The target is a Fido domain-containing protein from Archaea.

Target sequence: MLKKYGGWLGFERGIIVFKSILTEAKAAKGIYRKAAILLRGIGTRRIFKDGNHRTAQALTETFLEMNNMQMKIQDSKEIIKFIKGILHHDIDEIEEWLKHGTTKRSNESFS

Starting binder, a nanobody numbered sequentially along its chain: QVQLQESGGGLVQPGGSLRLSCAASGTILSYYVMGWYRQAPGKERELVASILIGDVTMYAESVEGRFTISRDNVKNTLYLQMNSLKPEDTAMYYCRDFFRDSWGQGTQVTVSS

Here is the predicted structure of the unmutated complex.
């Protein structure tokens, strides 16, 4: 009998990890930076039995909406695609993507 | 397919209270992000309350201190307790399962003197 192993943290550990991510986000300066910490933290950890990527999207959207902001990209398929590759991005790139829909910083130029 | 059914809306005077319910089938509410939205005529749908893993809650500024979101995992039901209601709370209220991107049909709340 093959048991499918998803790497889920379990309910109690998942709660502890989630609250740790919230503490990290609380310490950060700026709403979009807090959102970037939430997106990466939830998107990379197995807090839930399944659906961790969609949950990362939902939590980040909810956080931004409660603060009268939103993601630049609103297509769920595009958002999930970004979350699936989120380990390839640092927090500055994720913040830029949330704000402007690109990981290239708008003031990064050699002119 | 997740089925969400809202109830508990109605006509109420300013300062009154209502408790909205959202019965869910096909999902386990304790592990997912759920929320209440409202939409007044001619306005965009807005999120007013959400509940996350471990019963962490978030509220829009306009309802904080007046509204309380909760859930009953045994009954698989999401609640919104609305106190100190104001005419500007008049709207169609919807529950949402963020994970499956599912919505209920809505329940009307009307606050008028």
């Amino acid at each position: 009998m093959l048991k499918k192993y998803g790497g889920w943290l379990g309910f109690e550990r998942g709660i502890i990890v989630f609250k740790s991510i919230l503490t990290e986000a609380k310490a950060a300066k700026g709403i979009y930076r807090k959102a970037a910490i939430l997106l990466r933290g939830i998107g990379t950890r197995r807090i839930f039995k399944d659906g961790n990527h969609r949950t990362a999207q939902a939590l980040t959207e909810t956080f931004l909406e409660m603060n009268n902001m939103q993601m630049k990209i609103q297509d769920s398929k595009e958002i999930i695609k970004f979350i699936k590759g989120i380990l390839h991005h640092d927090i500055d790139e994720i913040e830029e993507w949330l704000k402007h829909g690109t990981t290239k910083r708008s003031n990064e130029s050699f002119s | 397919q997740v089925q969400l059914q809202e109830s508990g809306g109605g006509l109420v005077q300013p300062g009154g209270s209502l408790r909205l319910s959202c019965a869910a089938s096909g999902t386990i509410l304790s592990y997912y992000v759920m929320g209440w939205y409202r939409q007044a005529p001619g306005k965009e749908r807005e999120l007013v309350a959400s509940i996350l893993i471990g019963d962490v809650t978030m509220y829009a500024e306009s309802v904080e201190g007046r509204f309380t979101i909760s859930r009953d995992n045994v009954k698989n039901t999401l609640y919104l307790q609305m106190n100190s209601l104001k005419p500007e709370d008049t709207a169609m209220y919807y529950c949402r399962d963020f994970f499956r991107d599912s919505w209920g049909q809505g329940t009307q709340v009307t606050v008028s003197s």

Every structure and outcome described here was computed by a prediction model rather than measured.

## Candidate 1

V56M+M58Q changed two CDR2 residues of the starting binder, which served as the reference. V56 had rested against the target's F18 and L22, and M58 against its T62, F63 and M66.

The candidate underperformed in silico, and no reliable binding pose emerged. A polar glutamine may have suited the largely hydrophobic patch around F63 poorly, though the two replacements were not separated.

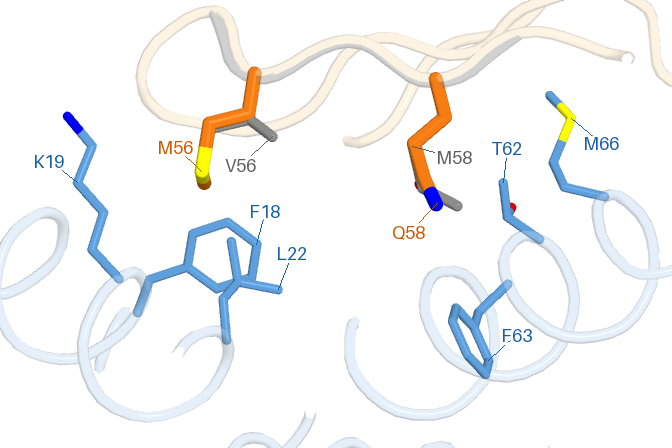
M58Q and V56M laid onto the reference pose near target F18, L22, F63 and M66, with old side chains gray, new ones orange and target residues blue. Each close-up shows one of several predicted models, with close polar atoms joined by dashes; the text follows the consensus of the predictions, so the two can differ.

## Candidate 2

Y32E+F98M altered two marginal contacts. In CDR1, Y32 had grazed the target's D50, and in CDR3, F98 had brushed its R54, A58 and T62.

In silico, this pair underperformed the reference. Its placement on the target was uncertain, but a glutamate near the acidic D50 could have been repelled.

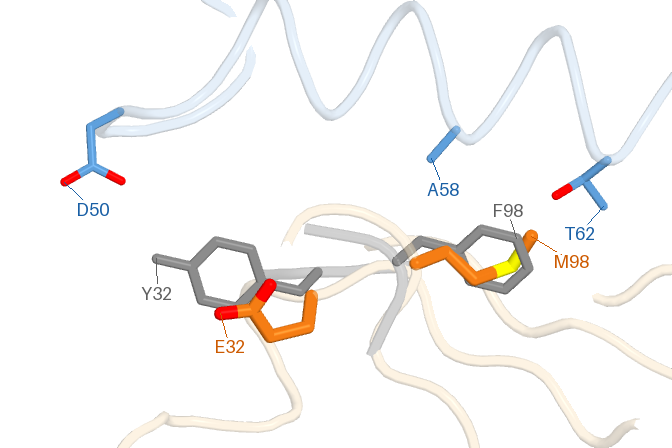
F98M and Y32E laid onto the reference pose beside target D50, A58 and T62.

## Candidate 3

V33P+V56P+R96Y touched all three CDRs. V33 had leaned on the target's L59 and V56 on its F18 and L22, while R96 had no consistent partner.

The result underperformed in silico and could not be docked with confidence. Proline restricts the backbone and lacks an amide hydrogen, so two of them may have distorted the binding surface.

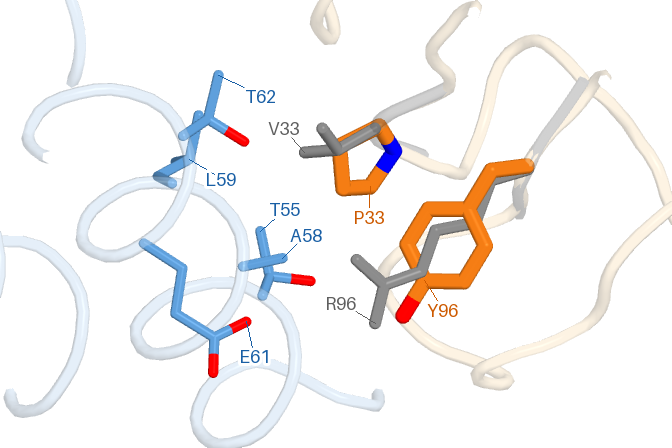
V33P and R96Y laid onto the reference pose near target A58, L59, E61 and T62.

## Candidate 4

L52Q+G54D+F98V included two CDR2 replacements. L52 had sat against the target's F18 and L59, and G54 had skimmed its I15. F98 had only light contacts.

This combination underperformed in silico, leaving no dependable pose. Aspartate would have brought a charge close to the nonpolar I15, one possible cost among the three changes.

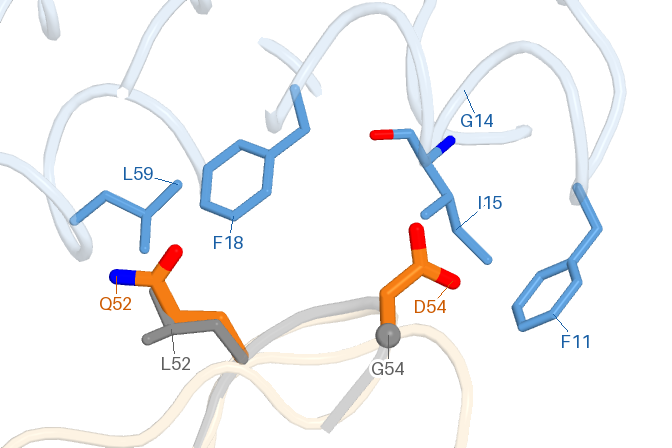
L52Q and G54D laid onto the reference pose near target I15, F18 and L59.

## Candidate 5

V33I+F98W enlarged two hydrophobic side chains. V33 had contacted the target's L59, and F98 had lain loosely beside its R54, A58 and T62.

The bulkier binder underperformed in silico. With its pose unresolved, no contacts were available to explain why.

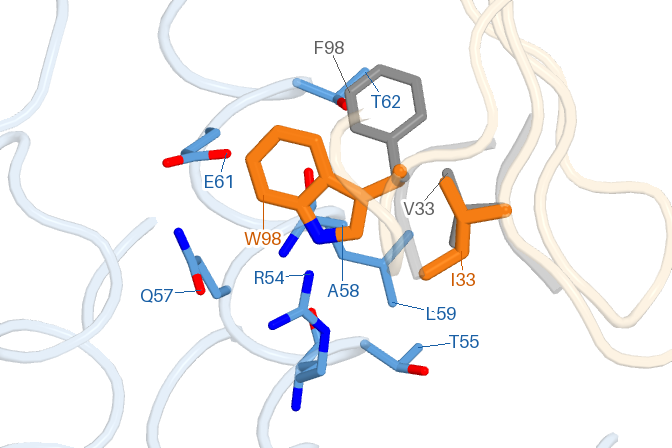
V33I and F98W laid onto the reference pose near target R54, A58, L59 and T62.

## Candidate 6

S30Q+S50R+F98I replaced two serines along with the lightly engaged F98. S30 had no regular contact, and S50 had just reached the target's T62 and M66.

The reference stayed in place, as the candidate underperformed in silico without a trustworthy pose. A long, charged arginine may have been hard to accommodate in the space of a serine.

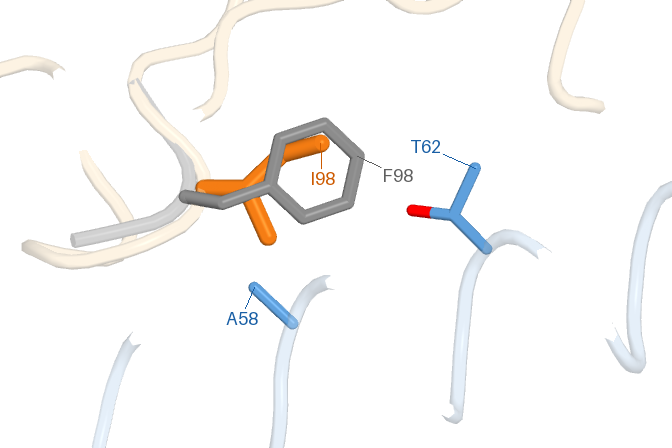
F98I laid onto the reference pose beside target A58 and T62.

## Candidate 7

I53W+F98R changed CDR2 and CDR3. I53 had nestled among the target's I15, F18 and F48, while F98 had made only glancing contact with its R54, A58 and T62.

The candidate outperformed the reference in silico by a wide margin, and both replacements were carried forward. W53 kept the old partners and added the target's F11, G14 and I47. R98 formed salt bridges with target E61 and E65, lay against A58 and E61, and made a backbone hydrogen bond with R54. Binder V33 also gained target T62.

The broad indole probably filled the hydrophobic patch better, while arginine supplied a countercharge that phenylalanine could not. Their separate contributions remained unknown.

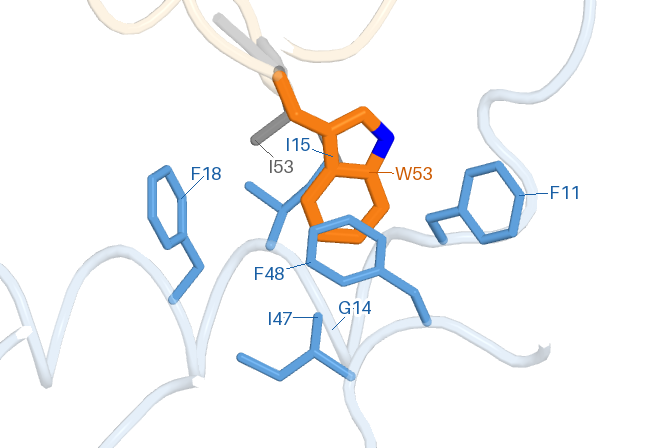
I53W among target F11, G14, I15, F18, I47 and F48.

## Candidate 8

S30L+V56W put larger nonpolar residues in CDR1 and CDR2. S30 still lacked a steady partner, and V56 now touched only the target's L22.

In silico the pair outperformed candidate 7, and it became the reference. L30 reached the target's F11, and W56 spread across its F18, L22 and L59. Covering more hydrophobic surface was the likely benefit of either or both.

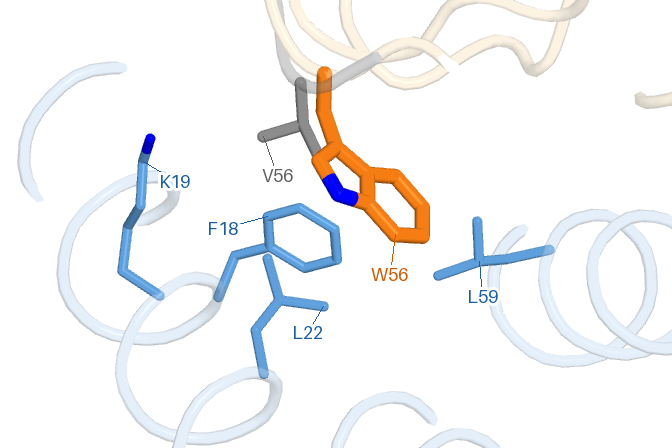
V56W beside target F18, K19, L22 and L59.

## Candidate 9

Y59R+R96K changed two peripheral residues. Y59 had grazed the target's M66, and R96 its E65.

This candidate underperformed badly in silico. R59 remained at the fringe of M66, K96 had no lasting contact, and binder R98 lost its packing against target A58. These small shifts hardly explained the drop, although the original residues may have supported the binder's own structure.

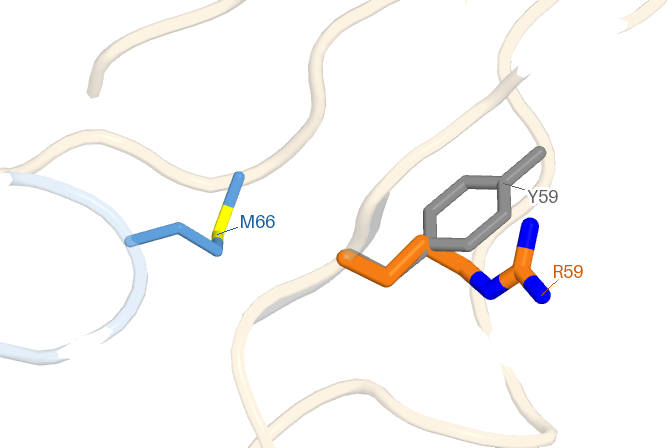
Y59R beside target M66.

## Candidate 10

W56L+Y59R replaced the tryptophan spanning the target's F18, L22 and L59, together with the tyrosine at the edge of its M66.

It heavily underperformed the reference in silico. L56 held only F18, R59 still skimmed M66, and binder R98 lost its backbone hydrogen bond with target R54. Reduced hydrophobic coverage was a plausible cause, but Y59R was shared with candidate 9 and could also have been responsible.

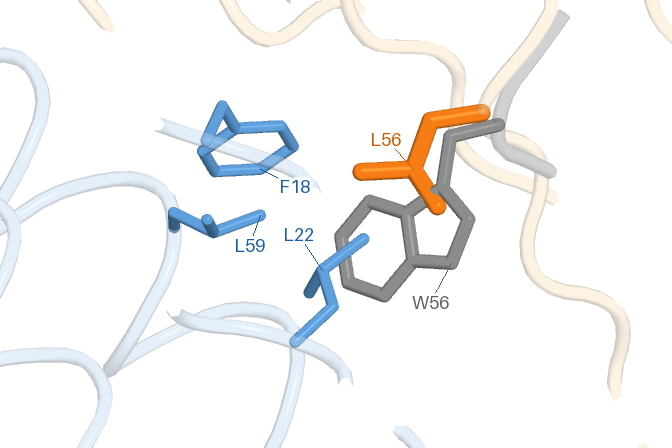
W56L beside target F18, L22 and L59.

## Candidate 11

W53I+W56V+R98I put branched aliphatic residues at three contact sites. The tryptophans had covered the target's hydrophobic face, including F11, F18, L22 and F48. R98 had paired with its E61 and E65 and hydrogen-bonded to R54 and T62.

The triple replacement underperformed sharply in silico and gave no credible pose. Losing both aromatic surfaces and the positive charge probably left too little to anchor the binder.

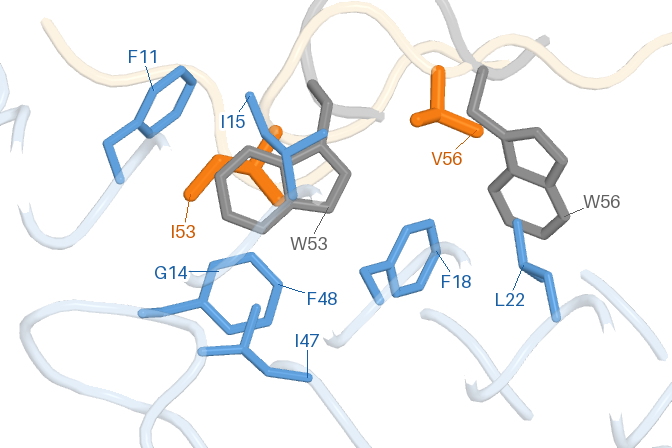
W53I and W56V near target F11, I15, F18, L22 and F48.

## Candidate 12

W53E+M58F changed two CDR2 residues. W53 had contacted the target's F11, G14, I15, F18, I47 and F48, and M58 its T62, F63 and M66.

In silico, the candidate underperformed by a long way, with no settled pose. Burying a carboxylate among nonpolar groups would be costly, making W53E the likelier culprit, though M58F was not tested alone.

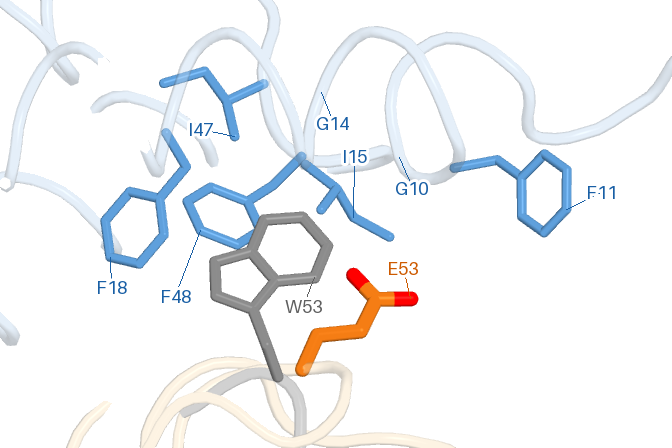
W53E among target F11, I15, F18, I47 and F48.

## Candidate 13

V33I+W56V+R98K affected one residue in each CDR. V33 had touched the target's A58, L59 and T62, W56 its F18, L22 and L59, and R98 had bridged its two glutamates.

The set greatly underperformed in silico. I33 kept the same partners, but V56 lost L59. K98 retained A58 and the E65 salt bridge while giving up E61 and both hydrogen bonds. Lysine's single amino group probably could not reproduce the network of arginine's broad guanidinium, and the smaller residue at 56 may have added to the loss.

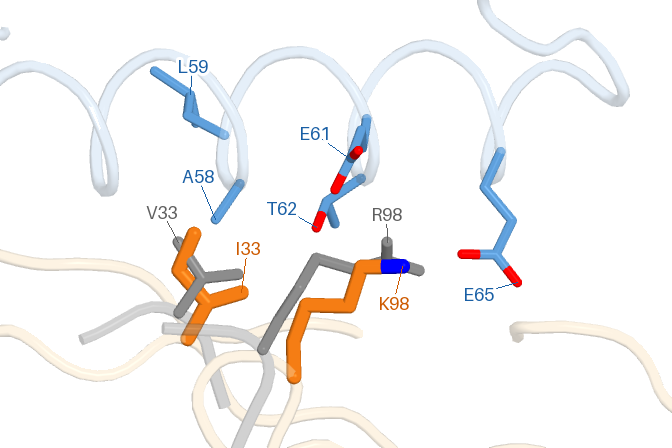
R98K and V33I near target A58, L59, E61, T62 and E65.

## Candidate 14

W56A+R98K replaced the indole on the target's F18, L22 and L59 and the arginine between its E61 and E65.

A large drop followed: the candidate underperformed in silico and had no convincing pose. Candidate 13 had kept a pose with the same lysine, suggesting that alanine left too little hydrophobic contact, although the two also differed at position 33.

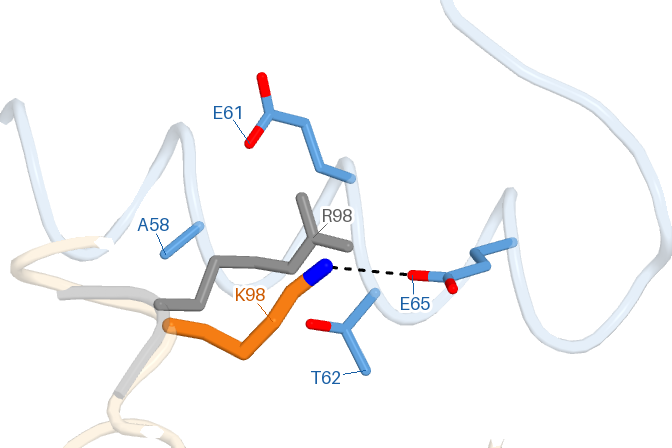
R98K near target A58, E61, T62 and E65.

## Candidate 15

L30I+M58G+R98H altered three separate contacts. L30 had rested on the target's F11, M58 on its T62, F63 and M66, and R98 had engaged its glutamate pair.

This binder underperformed severely in silico, and its position was unresolved. Glycine offered no side chain for packing, and histidine is short and mostly neutral, so two contact sites were probably compromised together.

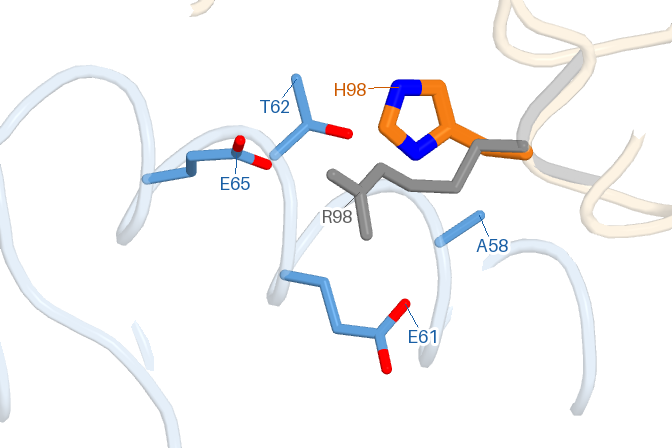
R98H laid onto the reference pose near target A58, E61, T62 and E65.

## Candidate 16

L29F+Y31F placed two phenylalanines in CDR1. L29 had no stable target contact, while Y31 had lain against the target's F48.

The pair underperformed in silico by a wide margin. F29 found no partner and F31 still met F48, so the contacts gave no explanation. The missing hydroxyl or a change in loop shape might have mattered.

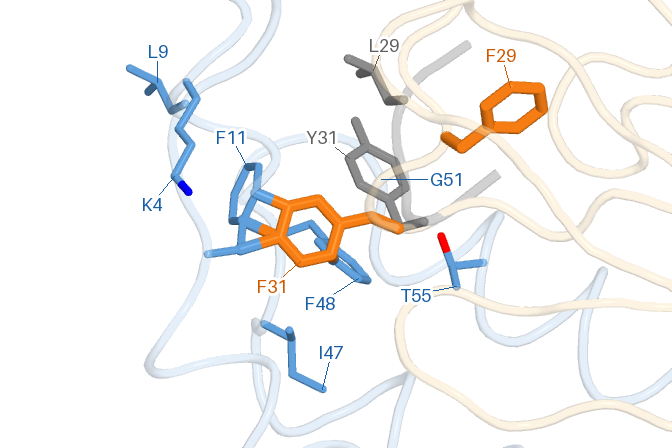
Y31F and L29F near target F11, I47 and F48.

## Candidate 17

L30F+R98Y introduced aromatic rings in place of the leucine on the target's F11 and the arginine paired with its E61 and E65.

Against the reference, it underperformed steeply in silico, yielding no reliable pose. Tyrosine cannot form salt bridges, which was a likely cost, though L30F may have contributed.

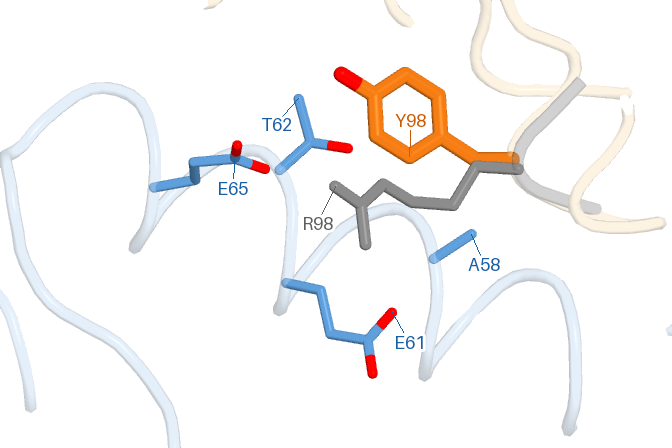
R98Y near target A58, E61, T62 and E65.

## Candidate 18

W56V+F99E replaced two aromatic residues. W56 had covered the target's F18, L22 and L59. In CDR3, F99 had lain along its G51, R54 and T55, with a backbone hydrogen bond to R54.

The candidate underperformed in silico. V56 lost L59, while E99 kept the hydrogen bond and T55 but no longer packed against G51 or R54. Binder Y32 gained target F48. Reduced packing at either replaced position could have explained the decline.

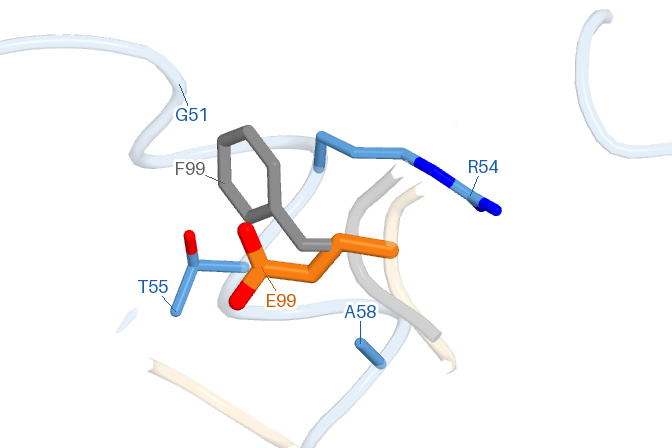
F99E near target G51, R54, T55 and A58.

## Candidate 19

L29G+L52N+F99V changed one residue in each CDR. L29 had no steady partner, L52 had contacted the target's F18 and L59, and F99 had packed along its G51, R54 and T55 and hydrogen-bonded to R54.

In silico, this candidate far outperformed the reference, and all three replacements were kept. G29 made no regular contact, N52 retained F18 and L59, and V99 only brushed R54, T55 and A58. Binder Y31, however, gained packing against target F11 and G14 and a hydrogen bond to the G10 backbone. W53 gave up packing on target G14 and I47, and R98 lost its backbone bond with R54.

The benefit may have been indirect, with glycine's flexibility or the smaller valine letting CDR1 settle closer. No single replacement could be credited.

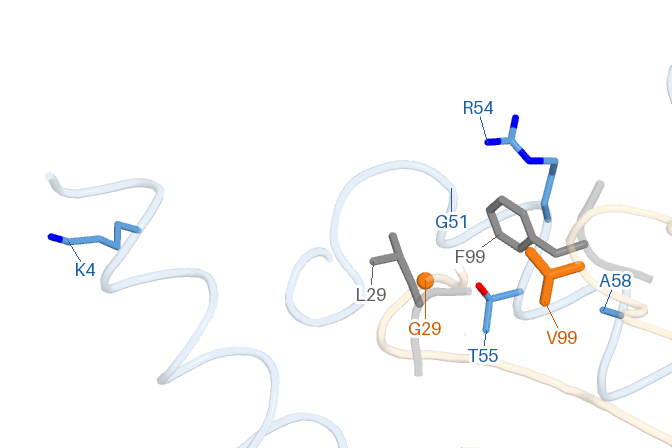
F99V and L29G near target K4, G51, R54, T55 and A58.

## The resulting design

Candidate 19 was the best overall, far outperforming the starting binder in silico with a confidently predicted interface. It carried L29G+S30L+L52N+I53W+V56W+F98R+F99V.

Final sequence: QVQLQESGGGLVQPGGSLRLSCAASGTIGLYYVMGWYRQAPGKERELVASINWGDWTMYAESVEGRFTISRDNVKNTLYLQMNSLKPEDTAMYYCRDRVRDSWGQGTQVTVSS

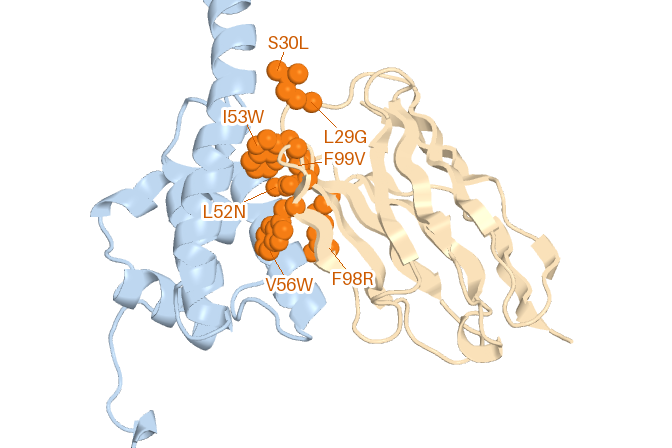
The whole final complex, with the target pale blue, the binder pale orange and side chains that differ from the start shown as orange spheres.

The predictions favored large aromatic residues on the target's hydrophobic face. In the final model, binder W53 contacted target I15, F18, I42, F48, T55 and L59 and hydrogen-bonded to the G14 backbone. Binder W56 covered target F18, L22, L38, L59 and F63, with N52 also against F18 and L59. From CDR1, L30 met target F11, while Y31 packed against F11, G14 and F48 and hydrogen-bonded to the backbones of G10 and I47.

At the target's acidic E61 and E65, the predictions favored arginine at binder position 98, with framework Y37 also hydrogen-bonding to E65. Medium-sized nonpolar residues completed the interface: binder V33 on target A58, L59 and T62, M58 on T62, F63 and M66, and framework L47 on E65 and M66. Small residues at binder positions 29 and 99 were compatible with the best result.

The predictions argued against shrinking either tryptophan, placing charge on the hydrophobic face, or exchanging R98 even for lysine. Candidates that replaced M58, Y31 or Y59, or added prolines, also fared worse. Because every candidate combined replacements, these preferences remained inferences about predicted binding.